User: My target is a nitrogen-fixing NifU domain protein from Thermomonosporaceae, and my binder is a nanobody.

Target: MAETALLGGQAERPGKTPPEDGAERPGGNRLDDREVTERLQALEEILAHLERLPGPTAETALDAVALLTQVYGEALARVMDRLAAHPDLAGALAADDLVGHLLGLHGVHPVPVAERITRALADIRPHLRARGGDAELIAVSDGVARVRLSARGCGSSAAQLRQAVEAAIGAAAPELSGIEQVTDPPARPAAFVPAEALLRKPEGAR

Starting design: QVQLVESGGGLVQAEGSLRLSCLVSGDVREMYLIGWYRQAPGKQREFVARIILPNRISYADSVRGRFTISKDNSKKTLYLQMGSLQPEDTAVYYCRLLSSQPYWGQGTQVTVSS

A model of the two together, with the target as the first chain:
Amino acid sequence: MAETALLGGQAERPGKTPPEDGAERPGGNRLDDREVTERLQALEEILAHLERLPGPTAETALDAVALLTQVYGEALARVMDRLAAHPDLAGALAADDLVGHLLGLHGVHPVPVAERITRALADIRPHLRARGGDAELIAVSDGVARVRLSARGCGSSAAQLRQAVEAAIGAAAPELSGIEQVTDPPARPAAFVPAEALLRKPEGAR
Amino acid sequence: QVQLVESGGGLVQAEGSLRLSCLVSGDVREMYLIGWYRQAPGKQREFVARIILPNRISYADSVRGRFTISKDNSKKTLYLQMGSLQPEDTAVYYCRLLSSQPYWGQGTQVTVSS
């Protein structure tokens, strides 16, 4: 603040090249998005290996991972507690892909889970519709998102649409325990009655 | 003190379904590394399904594709949806939570008749 004020007010000259955008990260040992992805992939492989091993040593290793995750999650919760009076800053933090994902995972995201899912579905809807599909969030309850998928096409197209929907919801709402597809019997308005059905006796012939 | 209470067990015919619940009570804010184990008569207790990280779920090979684990942090409840049940799934099912130490529930009996 004070040093900015001492230097402040200097108008930038027209046509000056903008300041370099490669400002150093605090701490020096930072990961970019690609490096984060690589660490997450490596963690996935190690965890998969541990999960296949029987016995108490593998259980202890998984316990250690869980305890570490709990401590870091509490640190995030305390950060969000300090931001309770600053919703614009909390929103800005949640807009970062990595931070927003972690806030969801630890149950401290400022945006409600149903709203995050609805936004994620809206973002992929043009992709779904290009393949003759759509998805609608019906409810989130008991940690489970219930979605209605509609698809026109062969079974492989339906499976691809389901995979895309589940991936989008999982990224937006990692705290979910699962995703269920709702399958209701189709409603049949009279306008869709086949001509063959119009020739039949009324059901009430009881 | 942390307590775990399983429910939802019972008798079901082969190919049937059951949903188990585990209610977590006490001084627990988040449920990291929580899962289901089972013990059949005369056998050692074995892993069934677990959630180790907030978004990581794993299953024993014998139940993969038939069982689904889930949790609801707001209700402090862990679930196990069991489908396509077989007589070999007959066991007492336990939930386990890691908090400051491992905690176990009392178990709920699942019996699958042929």

How does the nanobody sit?

Expert: It lies mainly against acidic helices. Numbering each chain sequentially, binder Arg50, Arg56 and Arg96 form salt bridges among target Glu44, Glu51, Glu59 and Asp63. Binder Tyr32 hydrogen-bonds to target His106, and the framework reaches target Asp142. All structures and binding effects here come from calculation, not experiment.

User: Binder Leu53, in CDR2, rests on target Thr69. What does L53G do?

Expert: Predicted affinity rises sharply, making this the best design so far. Glycine has no lasting contact, but the binder shifts: its Tyr32 meets target Ala66, and its Asn55 hydrogen-bonds to the backbone of target Leu176. The benefit probably comes from this resettling.

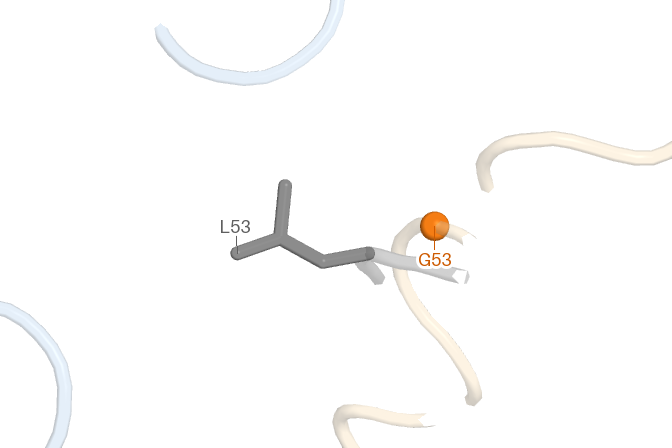
L53G, with the old binder overlaid on the new pose, is colored old gray and new orange, with no target residue (otherwise blue) near enough to draw. These views use one predicted model apiece and draw its polar contacts as dashes; the text follows the consensus of the predictions, so the two can differ.

User: Building on that, what about I52Y+S58Q+L98M? Binder Ile52 grazes target Glu51, Leu62 and Ala66, Ser58 touches target Glu51, and Leu98 lies against target Asp63 and Leu67.

Expert: The calculation strongly disfavors it. Gln58 and Met98 keep the same partners, but Tyr52 finds no steady one. The shifted binder loses contacts with the target's Pro174–Leu176 loop, which may explain the cost.

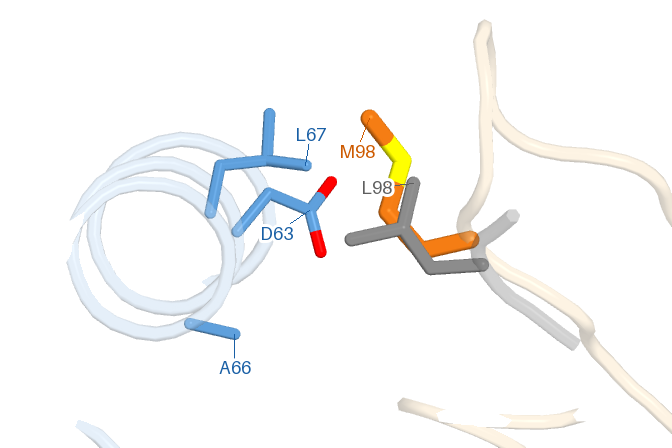
L98M is shown beside target Asp63, Ala66 and Leu67.

User: And I52Y alone, replacing that loosely seated isoleucine?

Expert: Predicted affinity falls. Tyr52 hydrogen-bonds to target Glu51, but binder Asn55 stops packing against target Leu176, perhaps outweighing the new bond.

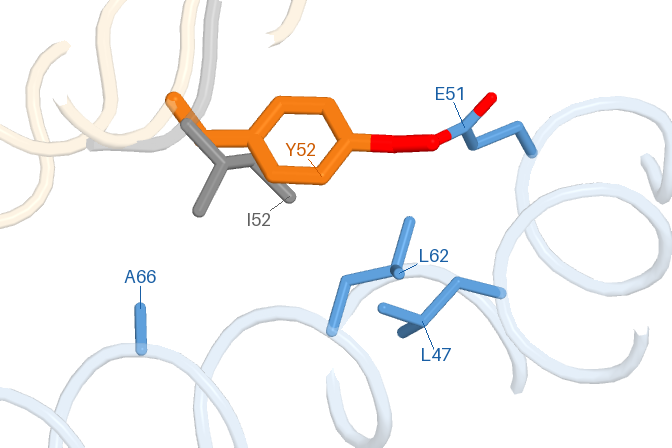
I52Y is shown with target Leu47, Glu51, Leu62 and Ala66.

User: What about I52Q at the same spot?

Expert: This swap is computed to be unfavorable. Gln52 touches target Ala66, and the binder moves. It gains framework contacts but loses others, including its Tyr37 hydrogen bond to target Glu59, apparently a poor trade.

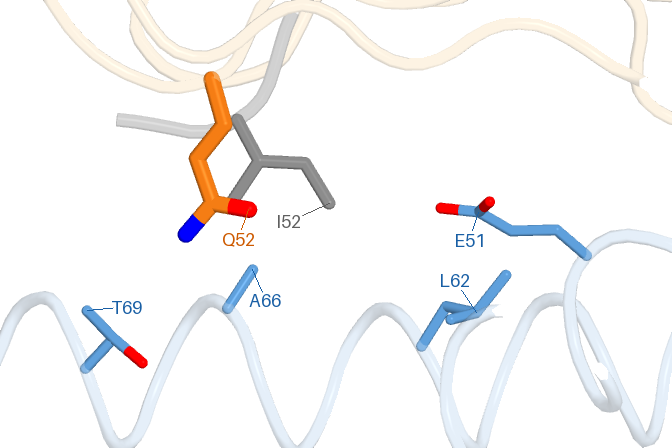
I52Q appears with target Glu51, Leu62, Ala66 and Thr69.

User: And I52H?

Expert: That design is much less likely to bind, by the model. No reliable placement emerges, so contacts cannot explain why.

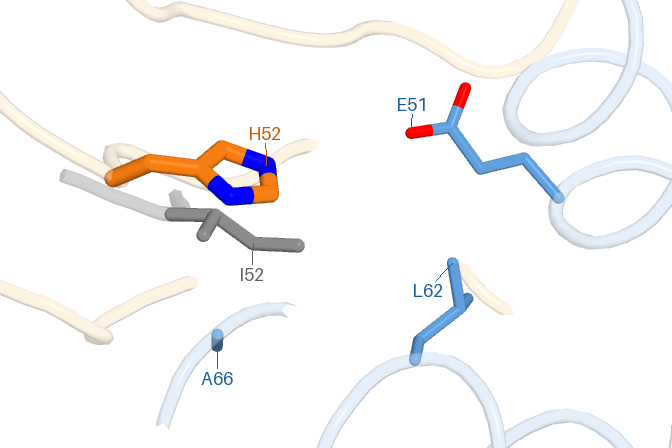
I52H is drawn near target Glu51, Leu62 and Ala66.

User: How does G53F+S58Q+L98M fare? Binder Gly53 has no stable partner, Ser58 meets target Glu51, and Leu98 meets target Asp63 and Leu67.

Expert: Predicted affinity falls. Phe53 covers target Thr69, Leu105 and His106, Gln58 bonds to the backbone of target Leu47, and Met98 keeps leucine's partners. The binder shifts and loses packing at target Glu175 and Leu176, a possible cause, though no single swap can be blamed.

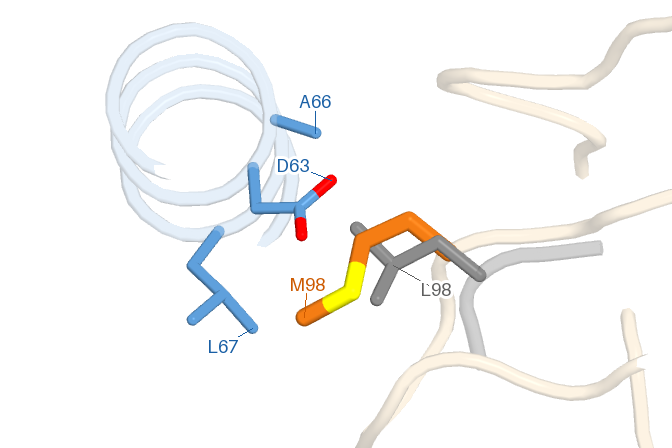
L98M appears alongside target Asp63, Ala66 and Leu67.

User: What about I52W+R56K+L98S? Besides changing binder Ile52 and Leu98, it replaces Arg56, which pairs with target Glu44 and Glu51 and touches Leu47.

Expert: It is disfavored by the calculation. Trp52 lies against target Leu62, Val65 and Ala66, but Lys56 keeps only the Glu51 bridge, and Ser98 exchanges packing for a hydrogen bond to target Asp63. Those losses may outweigh the ring's contacts.

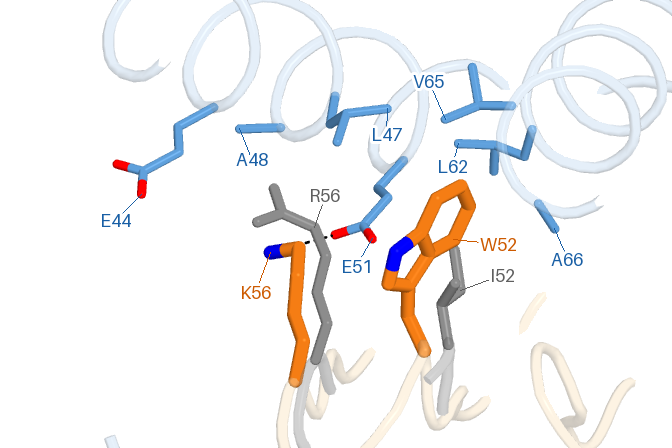
I52W+R56K is shown with target residues including Glu44, Glu51, Leu62 and Val65.

User: And I52Y+S58Q, where both old binder residues border target Glu51?

Expert: Predicted affinity falls steeply. Both new residues hydrogen-bond to Glu51, Gln58 through the target's backbone. However, the binder shifts and loses packing at target Glu175 and Leu176, seemingly without enough compensation.

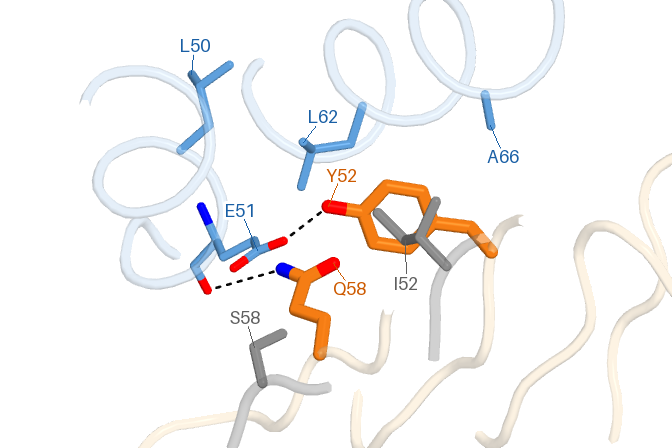
I52Y+S58Q is drawn with target Leu50, Glu51, Leu62 and Ala66.

User: What does L98R do to the CDR3 leucine resting on target Asp63 and Leu67?

Expert: The design is less likely to bind, by the model. Arg98 forms a salt bridge with Asp63 but leaves Leu67, suggesting that nonpolar contact matters more here than another charge pair.

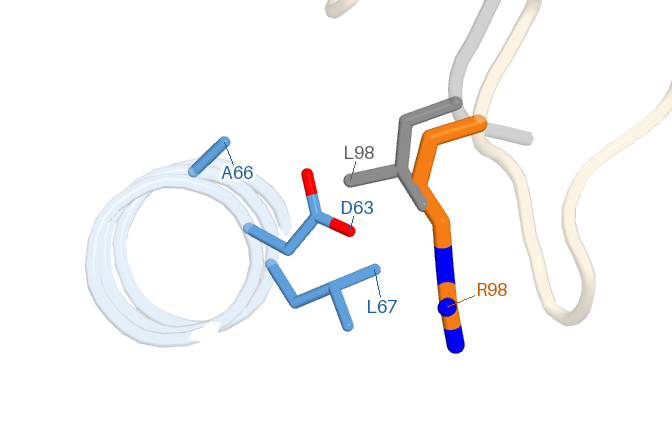
L98R is shown beside target Asp63, Ala66 and Leu67.

User: Binder Glu30, in CDR1, makes no consistent contact. What about E30G?

Expert: The swap is computed to be unfavorable. Glycine makes none either, and binder Asn55 loses its hold on target Leu176. A more flexible CDR1 might be responsible, but the link is indirect.

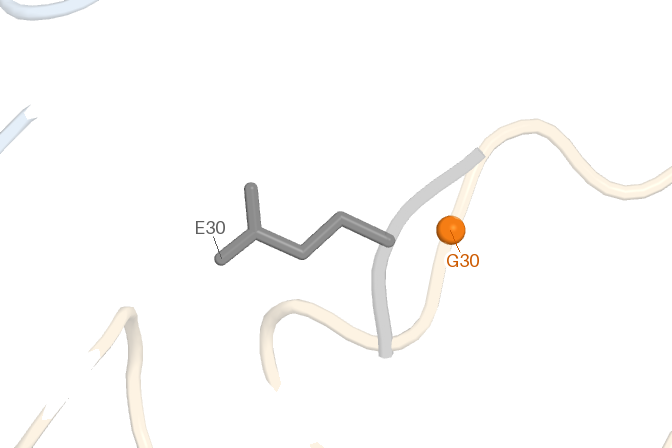
E30G is shown with no target residue close enough to draw.

User: And R96F+L98I? Binder Arg96 pairs with target Asp63, and Leu98 touches that aspartate and target Leu67.

Expert: The calculation heavily disfavors it and gives no dependable pose. Removing a positive charge beside an acidic helix is a plausible cause, though neither swap is isolated.

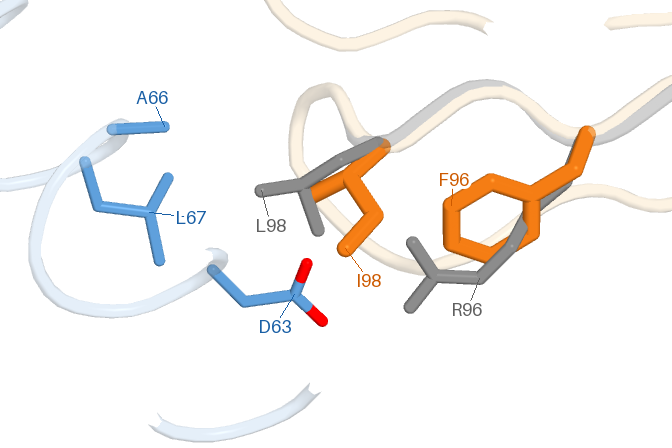
R96F+L98I is overlaid on the earlier pose near target Asp63, Ala66 and Leu67.

User: What about M31L+L98S? Binder Met31 has no regular partner, while Leu98 has target Asp63 and Leu67.

Expert: Predicted affinity falls. Leu31 remains unengaged, and Ser98 hydrogen-bonds to Asp63 but loses Leu67. This again suggests that position 98 suits a nonpolar side chain.

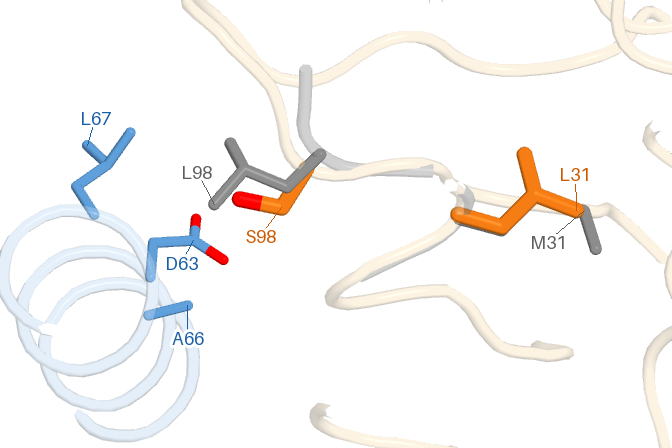
M31L+L98S appears with target Asp63, Ala66 and Leu67.

User: How about E30Y+I52Y+S58Q? Binder Glu30 is unengaged, while Ile52 and Ser58 border target Glu51.

Expert: It is favored by the calculation and becomes the best design so far. Tyr30 lies across target Leu105, His106 and Gly107 and bonds to the Leu105 backbone. Tyr52 and Gln58 bond to target Glu51, and binder Arg19 gains a salt bridge to target Asp142. Since I52Y+S58Q alone is strongly disfavored, E30Y makes the difference in this setting, probably by anchoring the shifted binder.

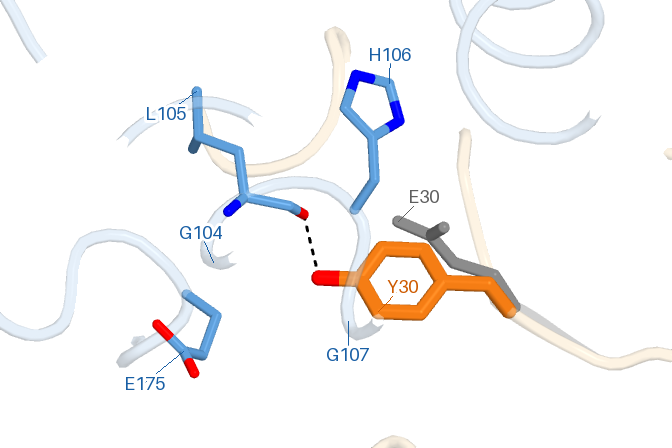
E30Y, with the old binder overlaid on the new pose, is shown by target Gly104–Gly107 and Glu175.

User: From that design, what does R56K+R96F+S99D do? Binder Arg56 pairs with target Glu44 and Glu51, Arg96 pairs with target Asp63, and Ser99 brushes target Leu67 and Gln70.

Expert: Predicted affinity falls sharply, and the binder has no trustworthy placement. Removing a positive charge and adding a negative one probably suits this acidic surface poorly.

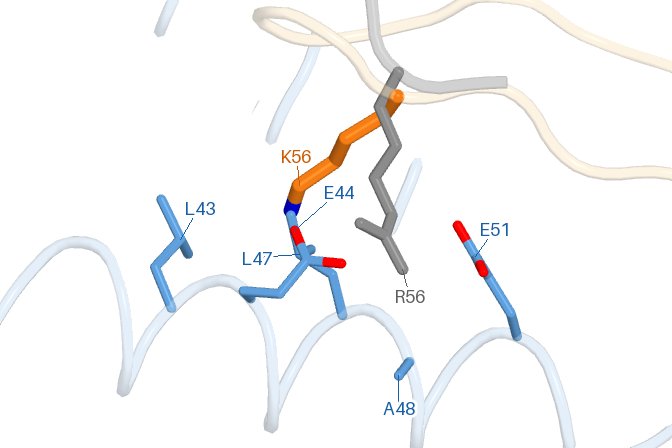
R56K is overlaid on the earlier pose near target Glu44, Leu47 and Glu51.

User: And R29N+G53S? Binder Arg29 bonds to the backbone of target His106, and Gly53 skims target Val65 and Thr69.

Expert: This design is far less likely to bind, by the model, and its pose is uncertain. Asparagine may be too short to keep the bond, or serine may suit its surroundings poorly, but there are no contacts to judge by.

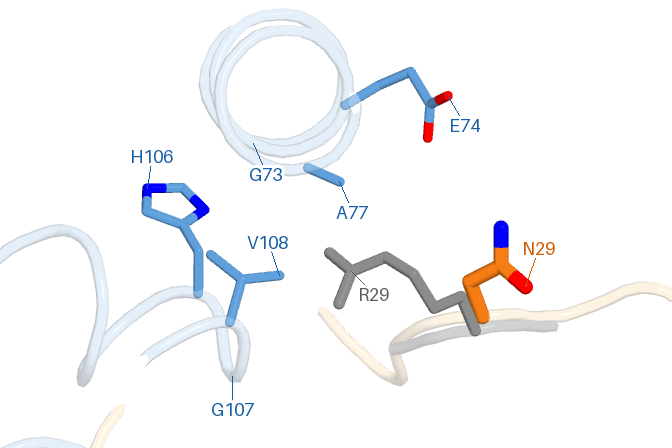
R29N is overlaid on the earlier pose near target Glu74, Ala77 and His106.

User: What about G53F+L98M? Binder Gly53 skims target Val65 and Thr69, and Leu98 rests on target Asp63 and Leu67.

Expert: Predicted affinity rises, and both swaps are kept. Phe53 covers target Thr69, Leu105 and His106. Met98 retains leucine's partners, adds target Ala66, and bonds through its backbone to target Gln70. Broader packing probably helps, though neither swap is isolated. Both appear in a disfavored design above, so their benefit may depend on binder Tyr30 and Tyr52.

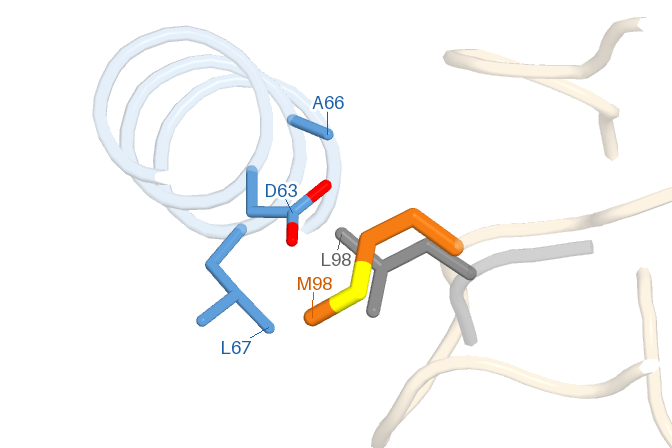
L98M is drawn with target Asp63, Ala66 and Leu67.

User: Which design is best overall?

Expert: This last one, carrying E30Y+I52Y+L53F+S58Q+L98M relative to the start. Its predicted affinity is far higher, and its interface is confidently modelled.

Final design: QVQLVESGGGLVQAEGSLRLSCLVSGDVRYMYLIGWYRQAPGKQREFVARIYFPNRIQYADSVRGRFTISKDNSKKTLYLQMGSLQPEDTAVYYCRLMSSQPYWGQGTQVTVSS

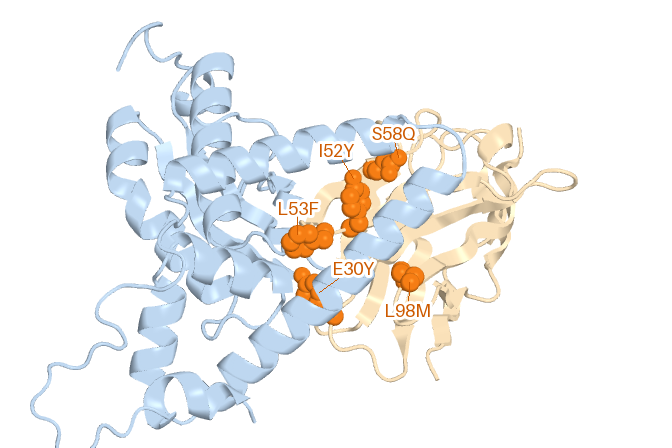
The final complex shows the target in pale blue and the binder in pale orange, with side chains changed from the start as orange spheres.

User: What does this target want from a binder?

Expert: The predictions favor positive charge facing the acidic helices, with binder Arg50 at target Glu59, Arg56 at Glu44 and Glu51, and Arg96 at Asp63. They favor aromatic rings at binder positions 30, 32 and 53 around target Leu105 and His106, and leucine or methionine at 98 against target Leu67. Binder Asn55 holds the target's Pro174–Leu176 backbone, while polar and charged framework residues surround target Asp142.

They disfavor designs that replace binder Arg56 or Arg96, put a polar side chain at 98, or loosen contact around target Leu176 without a new anchor. Context matters too: binder Tyr52 and Gln58, beside target Glu51, are favored only in designs that also carry Tyr30.